Biochemist: The target is a FAS1-like dehydratase domain-containing protein from Bacillaceae. Its site combines a strand's backbone hydrogen-bonding groups, greasy helical surfaces and scattered charges. How can one minibinder satisfy all three?

The target sequence: MIDKKWIGAKTDWIPITVTSKQIEQFCQTIDEKNPLYLDKHAAKKAGYEDILLPPTYPILFWQRLKIPWLIGDFTMIQSEQSFSYKQTLIANKRYHCQIDLKKLRTRGKQQFIVHRLSIVDKDKLAATSDTTMVLRYTEE

The starting binder: MEKSFKFKIDPNDPELQKAFKKLVKKLGLDPDKVSPYDFGPEYFFLALKVLTYYPMKKNGKIIF

Backbone model:
């Protein structure tokens, strides 16, 4: 189980750059055809420097982070996601991201957890995403 | 300029079930042996990927 001492803990900041090819592969997987994610000319016509990350793409940044408190034998249920954008995220731009443990509540063999993914453009917050999840531990 | 959206995960939503099965098959896994609602840590990132699909389809147009 995650120890309550981890409440407020944060991962390291890591650099993140998403290529146009990665966005294209993502869109193929989810059958997304919006030209703002696939056509640089369409994105530039709309006023962006490059194609956009799809609005839910930042969830995949979890795979690149080391999260020292998220360990053990558990099953996981995700119950809620939220996103807040101060700027639109674009391909081929260098961001940094971090996850922090916002809330942790233990009830029996279950833990209710809120994590926040933060994405910055240099020193400016670009976006956040909160993930609400329940961890279930099988024994002891 | 500033945009926010939120969604809840309904385990009984047929669109979520369809999205999960499609993704699991693309990864070469058996959809009858994995669940978006009850996985061990080896499927954690698969569950996160399903969540990228669901709000793009279910909650209508999410636009910047």

Structural biologist: It begins with a strand paired to the target's strand and a helix against the hydrophobic surface. Every structure and outcome here is predicted, and none rests on measured binding.

Biochemist: Take the binder replacements Glu2→Leu and Phe39→Met. Glu2 forms a salt bridge with target Lys86, and Phe39 a backbone hydrogen bond with target Met76.

Structural biologist: Predicted affinity is about the same, so the starting design remains the running best. Leu2 trades the bridge for a backbone bond to target Tyr85 and packing along Lys86 to Thr88, perhaps an even exchange. Met39 keeps its backbone bond.

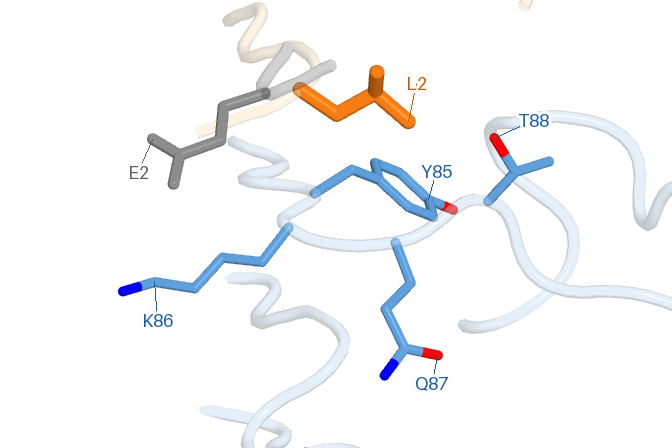
Glu2→Leu beside target Tyr85 to Thr88, with the old side chain gray, the new one orange and target residues blue. Here and below, any dashes link polar atoms that lie close in one sampled model; the discussion ignores those that don't recur across predictions.

Biochemist: What about Ser4→Asn, Asp38→Glu and Phe45→Tyr? The old residues contact target Ser84, Thr75, and Trp62 with Gln63, respectively.

Structural biologist: There is no real predicted change, so none is kept. Those contacts persist, and the longer Glu38 reaches target Ile77 and Arg136, adding a salt bridge without evident net benefit.

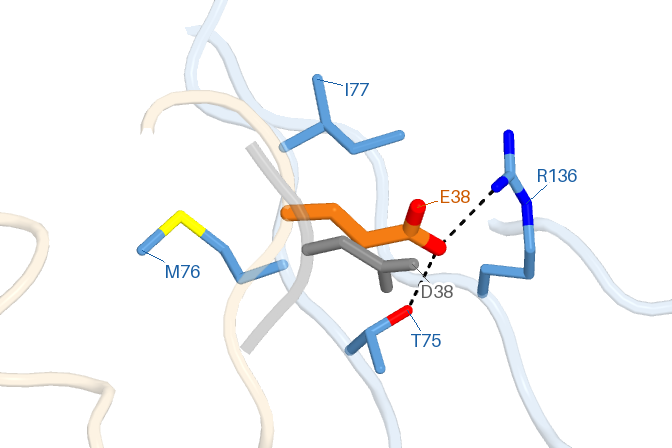
Asp38→Glu with target Thr75, Met76, Ile77 and Arg136.

Biochemist: Phe64 packs against target Pro55, Tyr85 and Thr88. What does Phe64→Asn do?

Structural biologist: Predicted binding holds level, and Phe64 stays. Asn64 hydrogen-bonds to target Tyr37 instead, suggesting the terminal ring is dispensable.

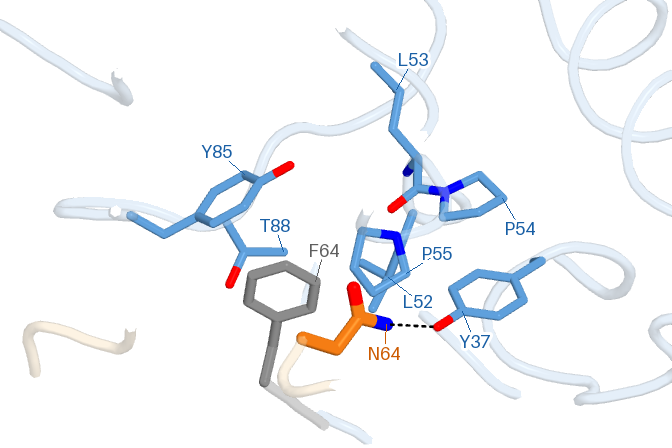
Phe64→Asn among target residues including Tyr37, Pro55, Tyr85 and Thr88.

Biochemist: And Lys3→His, where the backbone pairs with target Tyr85?

Structural biologist: It is predicted to bind much the same and is not kept. The pairing survives, as expected of a main-chain bond.

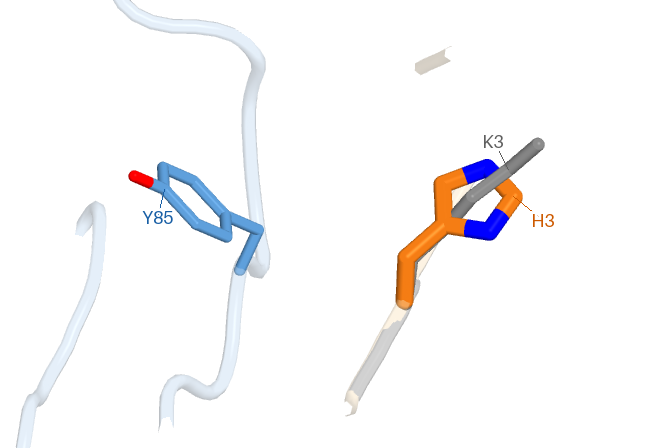
Lys3→His beside target Tyr85.

Biochemist: Consider Phe5→Leu with Phe44→Met. Phe5 rests on target Pro55, Phe83 and Tyr85, and Phe44 on target Trp62, Leu70, Met76 and Met133.

Structural biologist: Predicted affinity is similar, but the pose is too uncertain to assign contacts or call either ring expendable. Both phenylalanines stay.

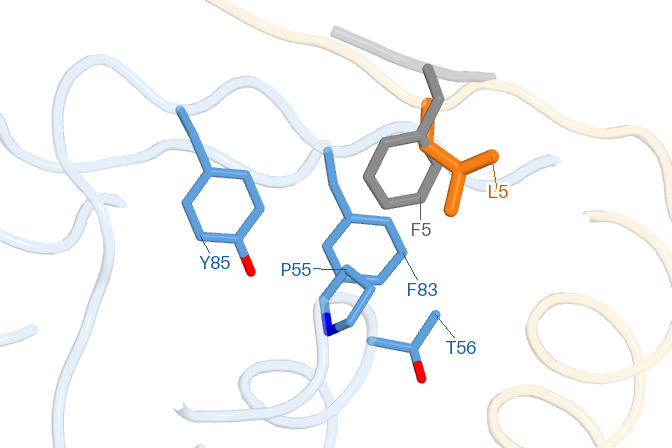
Phe5→Leu with target Pro55, Thr56, Phe83 and Tyr85.

Biochemist: How about Lys26→Ser and Lys57→Thr? Lys26 hydrogen-bonds to target Gln28's backbone, while Lys57 grazes target Ile30 and Asp31.

Structural biologist: The pair is predicted to be neutral and is left behind. Ser26 loses steady contact while Thr57 packs on target Ile30, possibly offsetting it.

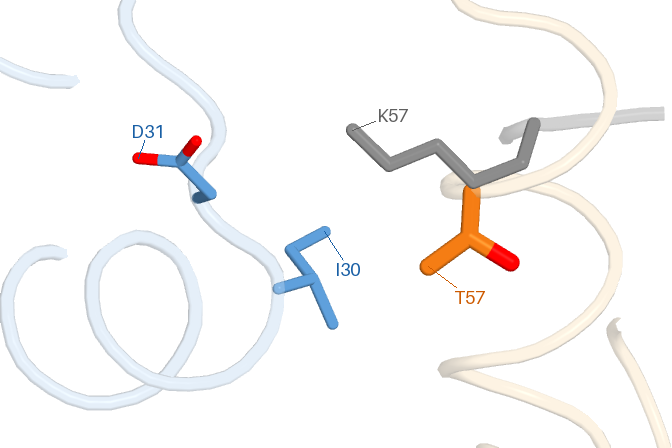
Lys57→Thr beside target Ile30 and Asp31.

Biochemist: Now Ala47→Leu and Phe64→Leu. Ala47 hardly reaches target Met76 and Gln78, and Phe64 has its packing around target Pro55.

Structural biologist: Predicted affinity barely moves, so the running best stands. Leu47 meets target Met76 and Leu64 shifts to target Leu52, again suggesting a tolerant terminus.

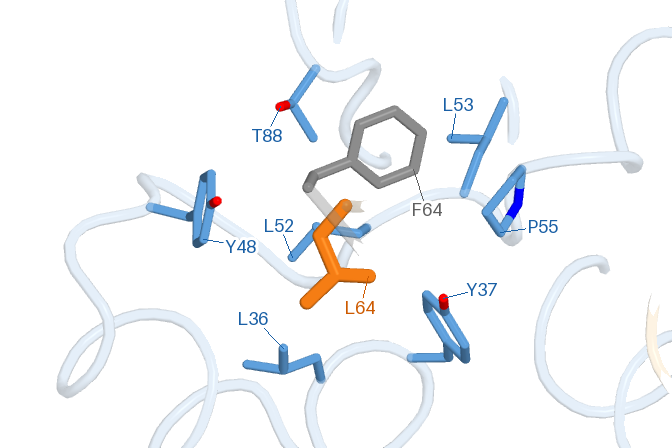
Phe64→Leu among target residues including Leu52, Pro55 and Thr88.

Biochemist: What of Asp38→Glu, Pro41→Lys and Phe45→Asp? Asp38 bonds to target Thr75, Pro41 skims target Gly72 and Phe74, and Phe45 covers target Trp62 and Gln63.

Structural biologist: That is a predicted gain, and all three enter the running best. Glu38 bridges to target Arg136, and Lys41, with the amide hydrogen proline lacks, makes a backbone bond to target Phe74. Asp45 only brushes target Gln63. Glu38 made that bridge earlier without a gain, so the other replacements may matter, but none is isolated.

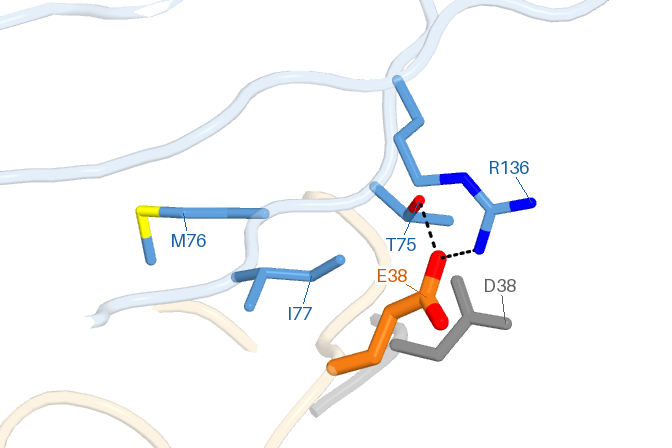
Asp38→Glu with target Thr75, Met76, Ile77 and Arg136.

Biochemist: And Ser4→Asn with Gly40→Pro? Ser4 now lightly touches target Phe83 and Ser84, as Gly40 does target Phe74 and Thr75.

Structural biologist: Predicted affinity is higher, and both carry forward. Asn4 hydrogen-bonds and packs with target Ser84, as it did in an earlier neutral variant. Pro40 adds no contact but may stiffen its loop.

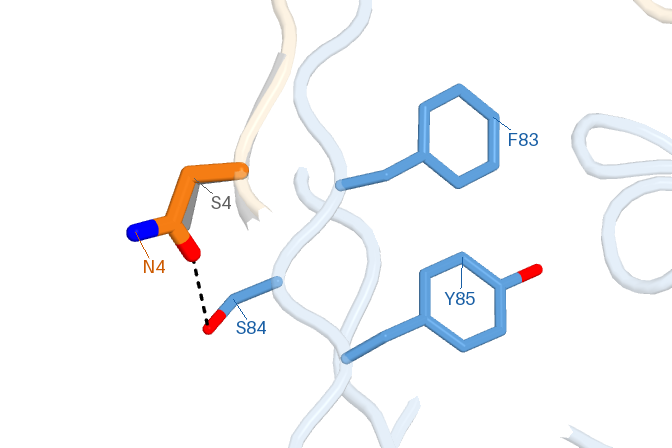
Ser4→Asn beside target Phe83, Ser84 and Tyr85.

Biochemist: Take Leu51→Val and Met56→Phe. Leu51 touches target Ile59, Gln78 and Gln81; Met56 lies among target Ile30, Glu32, Pro54, Pro55 and Thr56.

Structural biologist: This variant is predicted to bind worse and is dropped. Val51 loses target Ile59, and Phe56 exchanges target Thr56 for Tyr37. A rigid ring may fit less well than flexible methionine, though either replacement could be responsible.

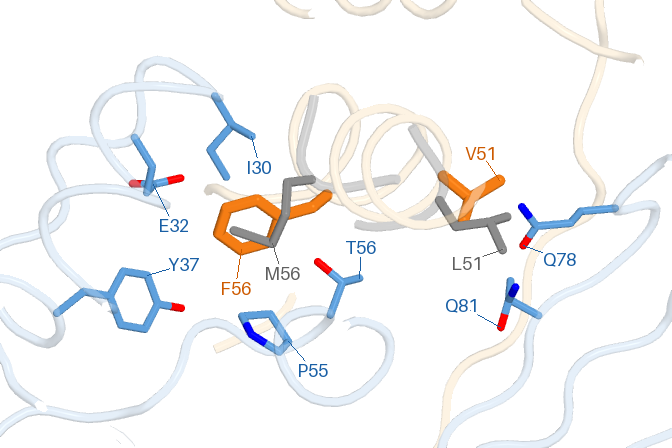
Met56→Phe and Leu51→Val among target residues including Ile30, Tyr37, Thr56, Gln78 and Gln81.

Biochemist: What about Phe5→Tyr, Tyr53→Gln and Asn59→Phe? Phe5 sits on target Pro55, Phe83 and Tyr85, Tyr53 on target Thr29 and Ile30, and Asn59 has no stable partner.

Structural biologist: A predicted loss, so the running best holds. Tyr5 loses target Pro55, Gln53 keeps only target Ile30, and Phe59 finds no lasting contact. The hydroxyl may suit position 5's hydrophobic surroundings poorly.

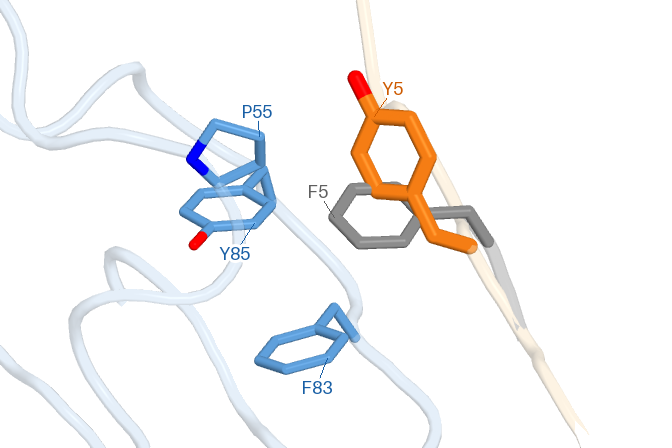
Phe5→Tyr with target Pro55, Phe83 and Tyr85.

Biochemist: Suppose Phe5→Tyr comes with Leu51→Thr and Tyr53→Asn, from those same contacts?

Structural biologist: Predicted affinity is far lower, and the variant is discarded. Tyr5 keeps the old ring's contacts this time, Thr51 hydrogen-bonds to target Gln78, and Asn53 to target Thr56. Burying several polar groups may cost more in lost hydration than those bonds repay.

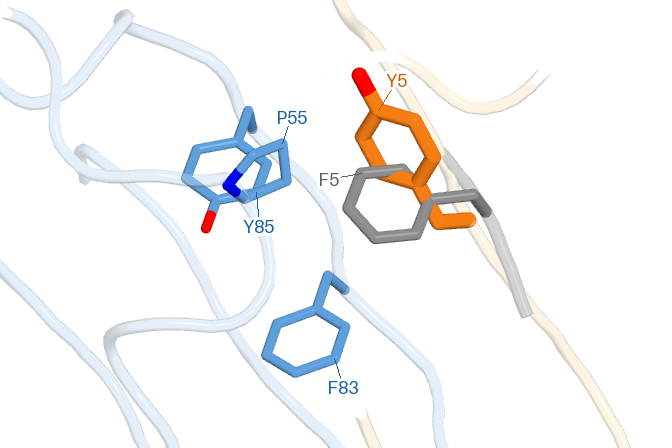
Phe5→Tyr beside target Pro55, Phe83 and Tyr85.

Biochemist: Consider Asn12→Ser, Thr52→Ala and Asn59→Phe. Only Thr52 has steady contacts, with target Phe26, Thr56, Ile59 and Leu60.

Structural biologist: It is predicted to bind better and becomes the running best. Ala52 retains target Phe26, Leu60 and the backbone bond to Thr56, while Ser12 and Phe59 engage nothing steadily. A smaller, nonpolar side chain might seat the helix better, but the contacts don't settle it.

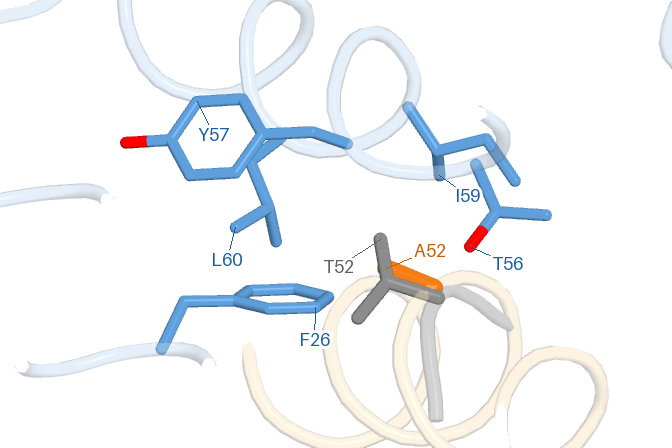
Thr52→Ala with target Phe26, Thr56, Tyr57, Ile59 and Leu60.

Biochemist: And Lys3→Tyr with Lys49→Leu? Lys3 pairs with target Tyr85, and Lys49 just grazes target Leu60 and Gln63.

Structural biologist: Predicted affinity is essentially unchanged, and both lysines stay. Tyr3 packs on target Tyr85 and Leu49 on target Leu60, but contacts lost elsewhere may cancel that.

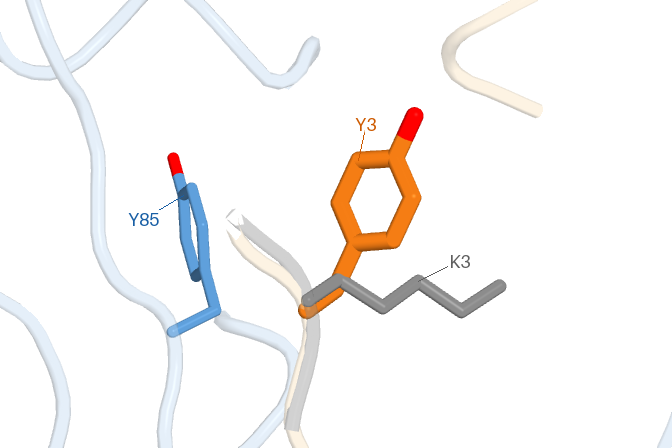
Lys3→Tyr beside target Tyr85.

Biochemist: What about Leu51→Val with Tyr53→Gln? Leu51 now touches target Ile59 and Ser79, and Tyr53 target Phe26, Thr29 and Ile30.

Structural biologist: The result is a predicted gain, and both are adopted. Val51 meets target Gln78 and Gln81, Gln53 holds target Phe26 and Ile30, and binder Ile9 regains packing on the target strand. Each replacement appeared in a predicted loss, which casts suspicion on Phe56 and Tyr5, although the background has also changed.

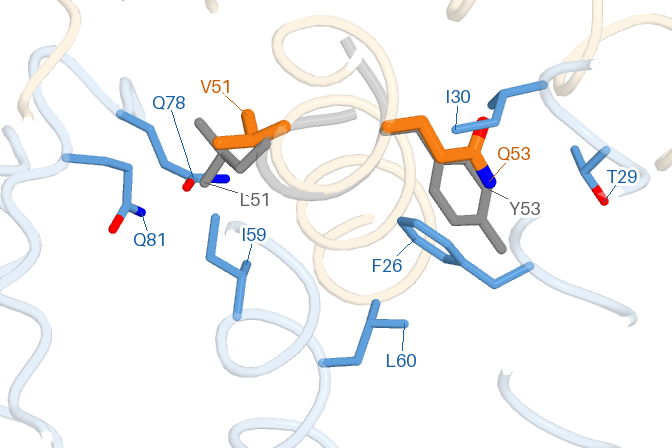
Tyr53→Gln and Leu51→Val among target residues including Phe26, Ile30, Gln78 and Gln81.

Biochemist: Gly60's backbone hydrogen-bonds to target Asn34 and Tyr37. What does Gly60→Arg do?

Structural biologist: Predicted affinity is higher, so it joins the running best. Arg60 keeps the bond to target Tyr37 and forms a salt bridge with target Glu32. That charge pairing plausibly explains the effect of this lone replacement.

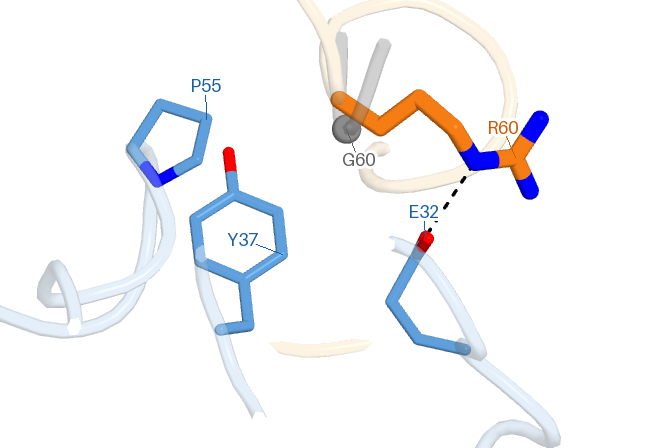
Gly60→Arg with target Glu32, Tyr37 and Pro55.

Biochemist: And Ala19→Ile, in the binder's first helix, where alanine has no consistent target contact?

Structural biologist: It is predicted to bind better and is kept. Ile19 reaches target Ile30, while binder Leu23 and Lys26 engage target Thr29. The larger hydrophobic side chain probably helps anchor this helix.

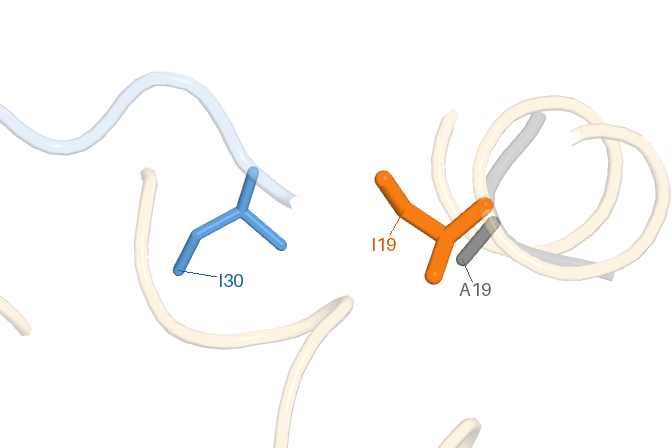
Ala19→Ile beside target Ile30.

Biochemist: Which design is best overall?

Structural biologist: That last variant, with a confidently modelled interface and predicted affinity far higher than at the start.

Its sequence: MEKNFKFKIDPSDPELQKIFKKLVKKLGLDPDKVSPYEFPKEYFDLALKVVAQYPMKKFRKIIF

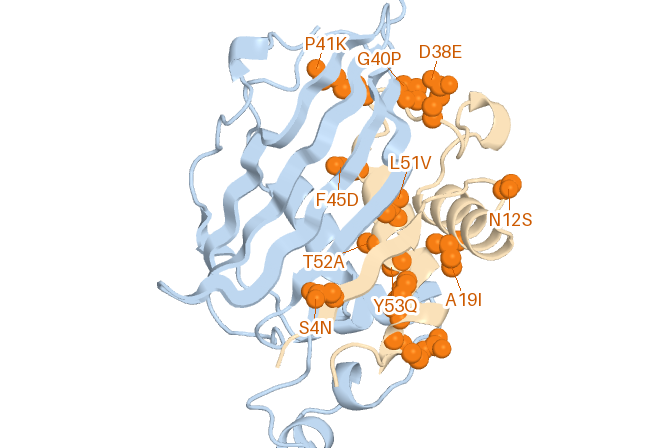
The final complex, with the target pale blue, the binder pale orange and side chains that differ from the start as orange spheres.

Biochemist: So what does this target want from a binder?

Structural biologist: The predictions favor a strand whose positions 3, 5, 7 and 9 pair with the target backbone from Tyr85 to Ser79, with phenylalanines at 5 and 7 covering target Phe83. On the binder's second helix, they favor hydrophobic Leu48 against target Ile59 and Trp62, compact Val51 and Ala52, Gln53 by target Phe26, and flexible Met56 near target Pro55.

The clearest single-replacement evidence supports a positive charge at binder 60 for target Glu32 and a branched hydrophobic residue at 19 for target Ile30. Glu38 complements target Arg136, though its own contribution is unproven, and the side chains at binder 3 and 64 seem forgiving. The predictions caution against tyrosine at 5, phenylalanine at 56, and short polar residues at 51 and 53 together, although each appears only alongside other replacements.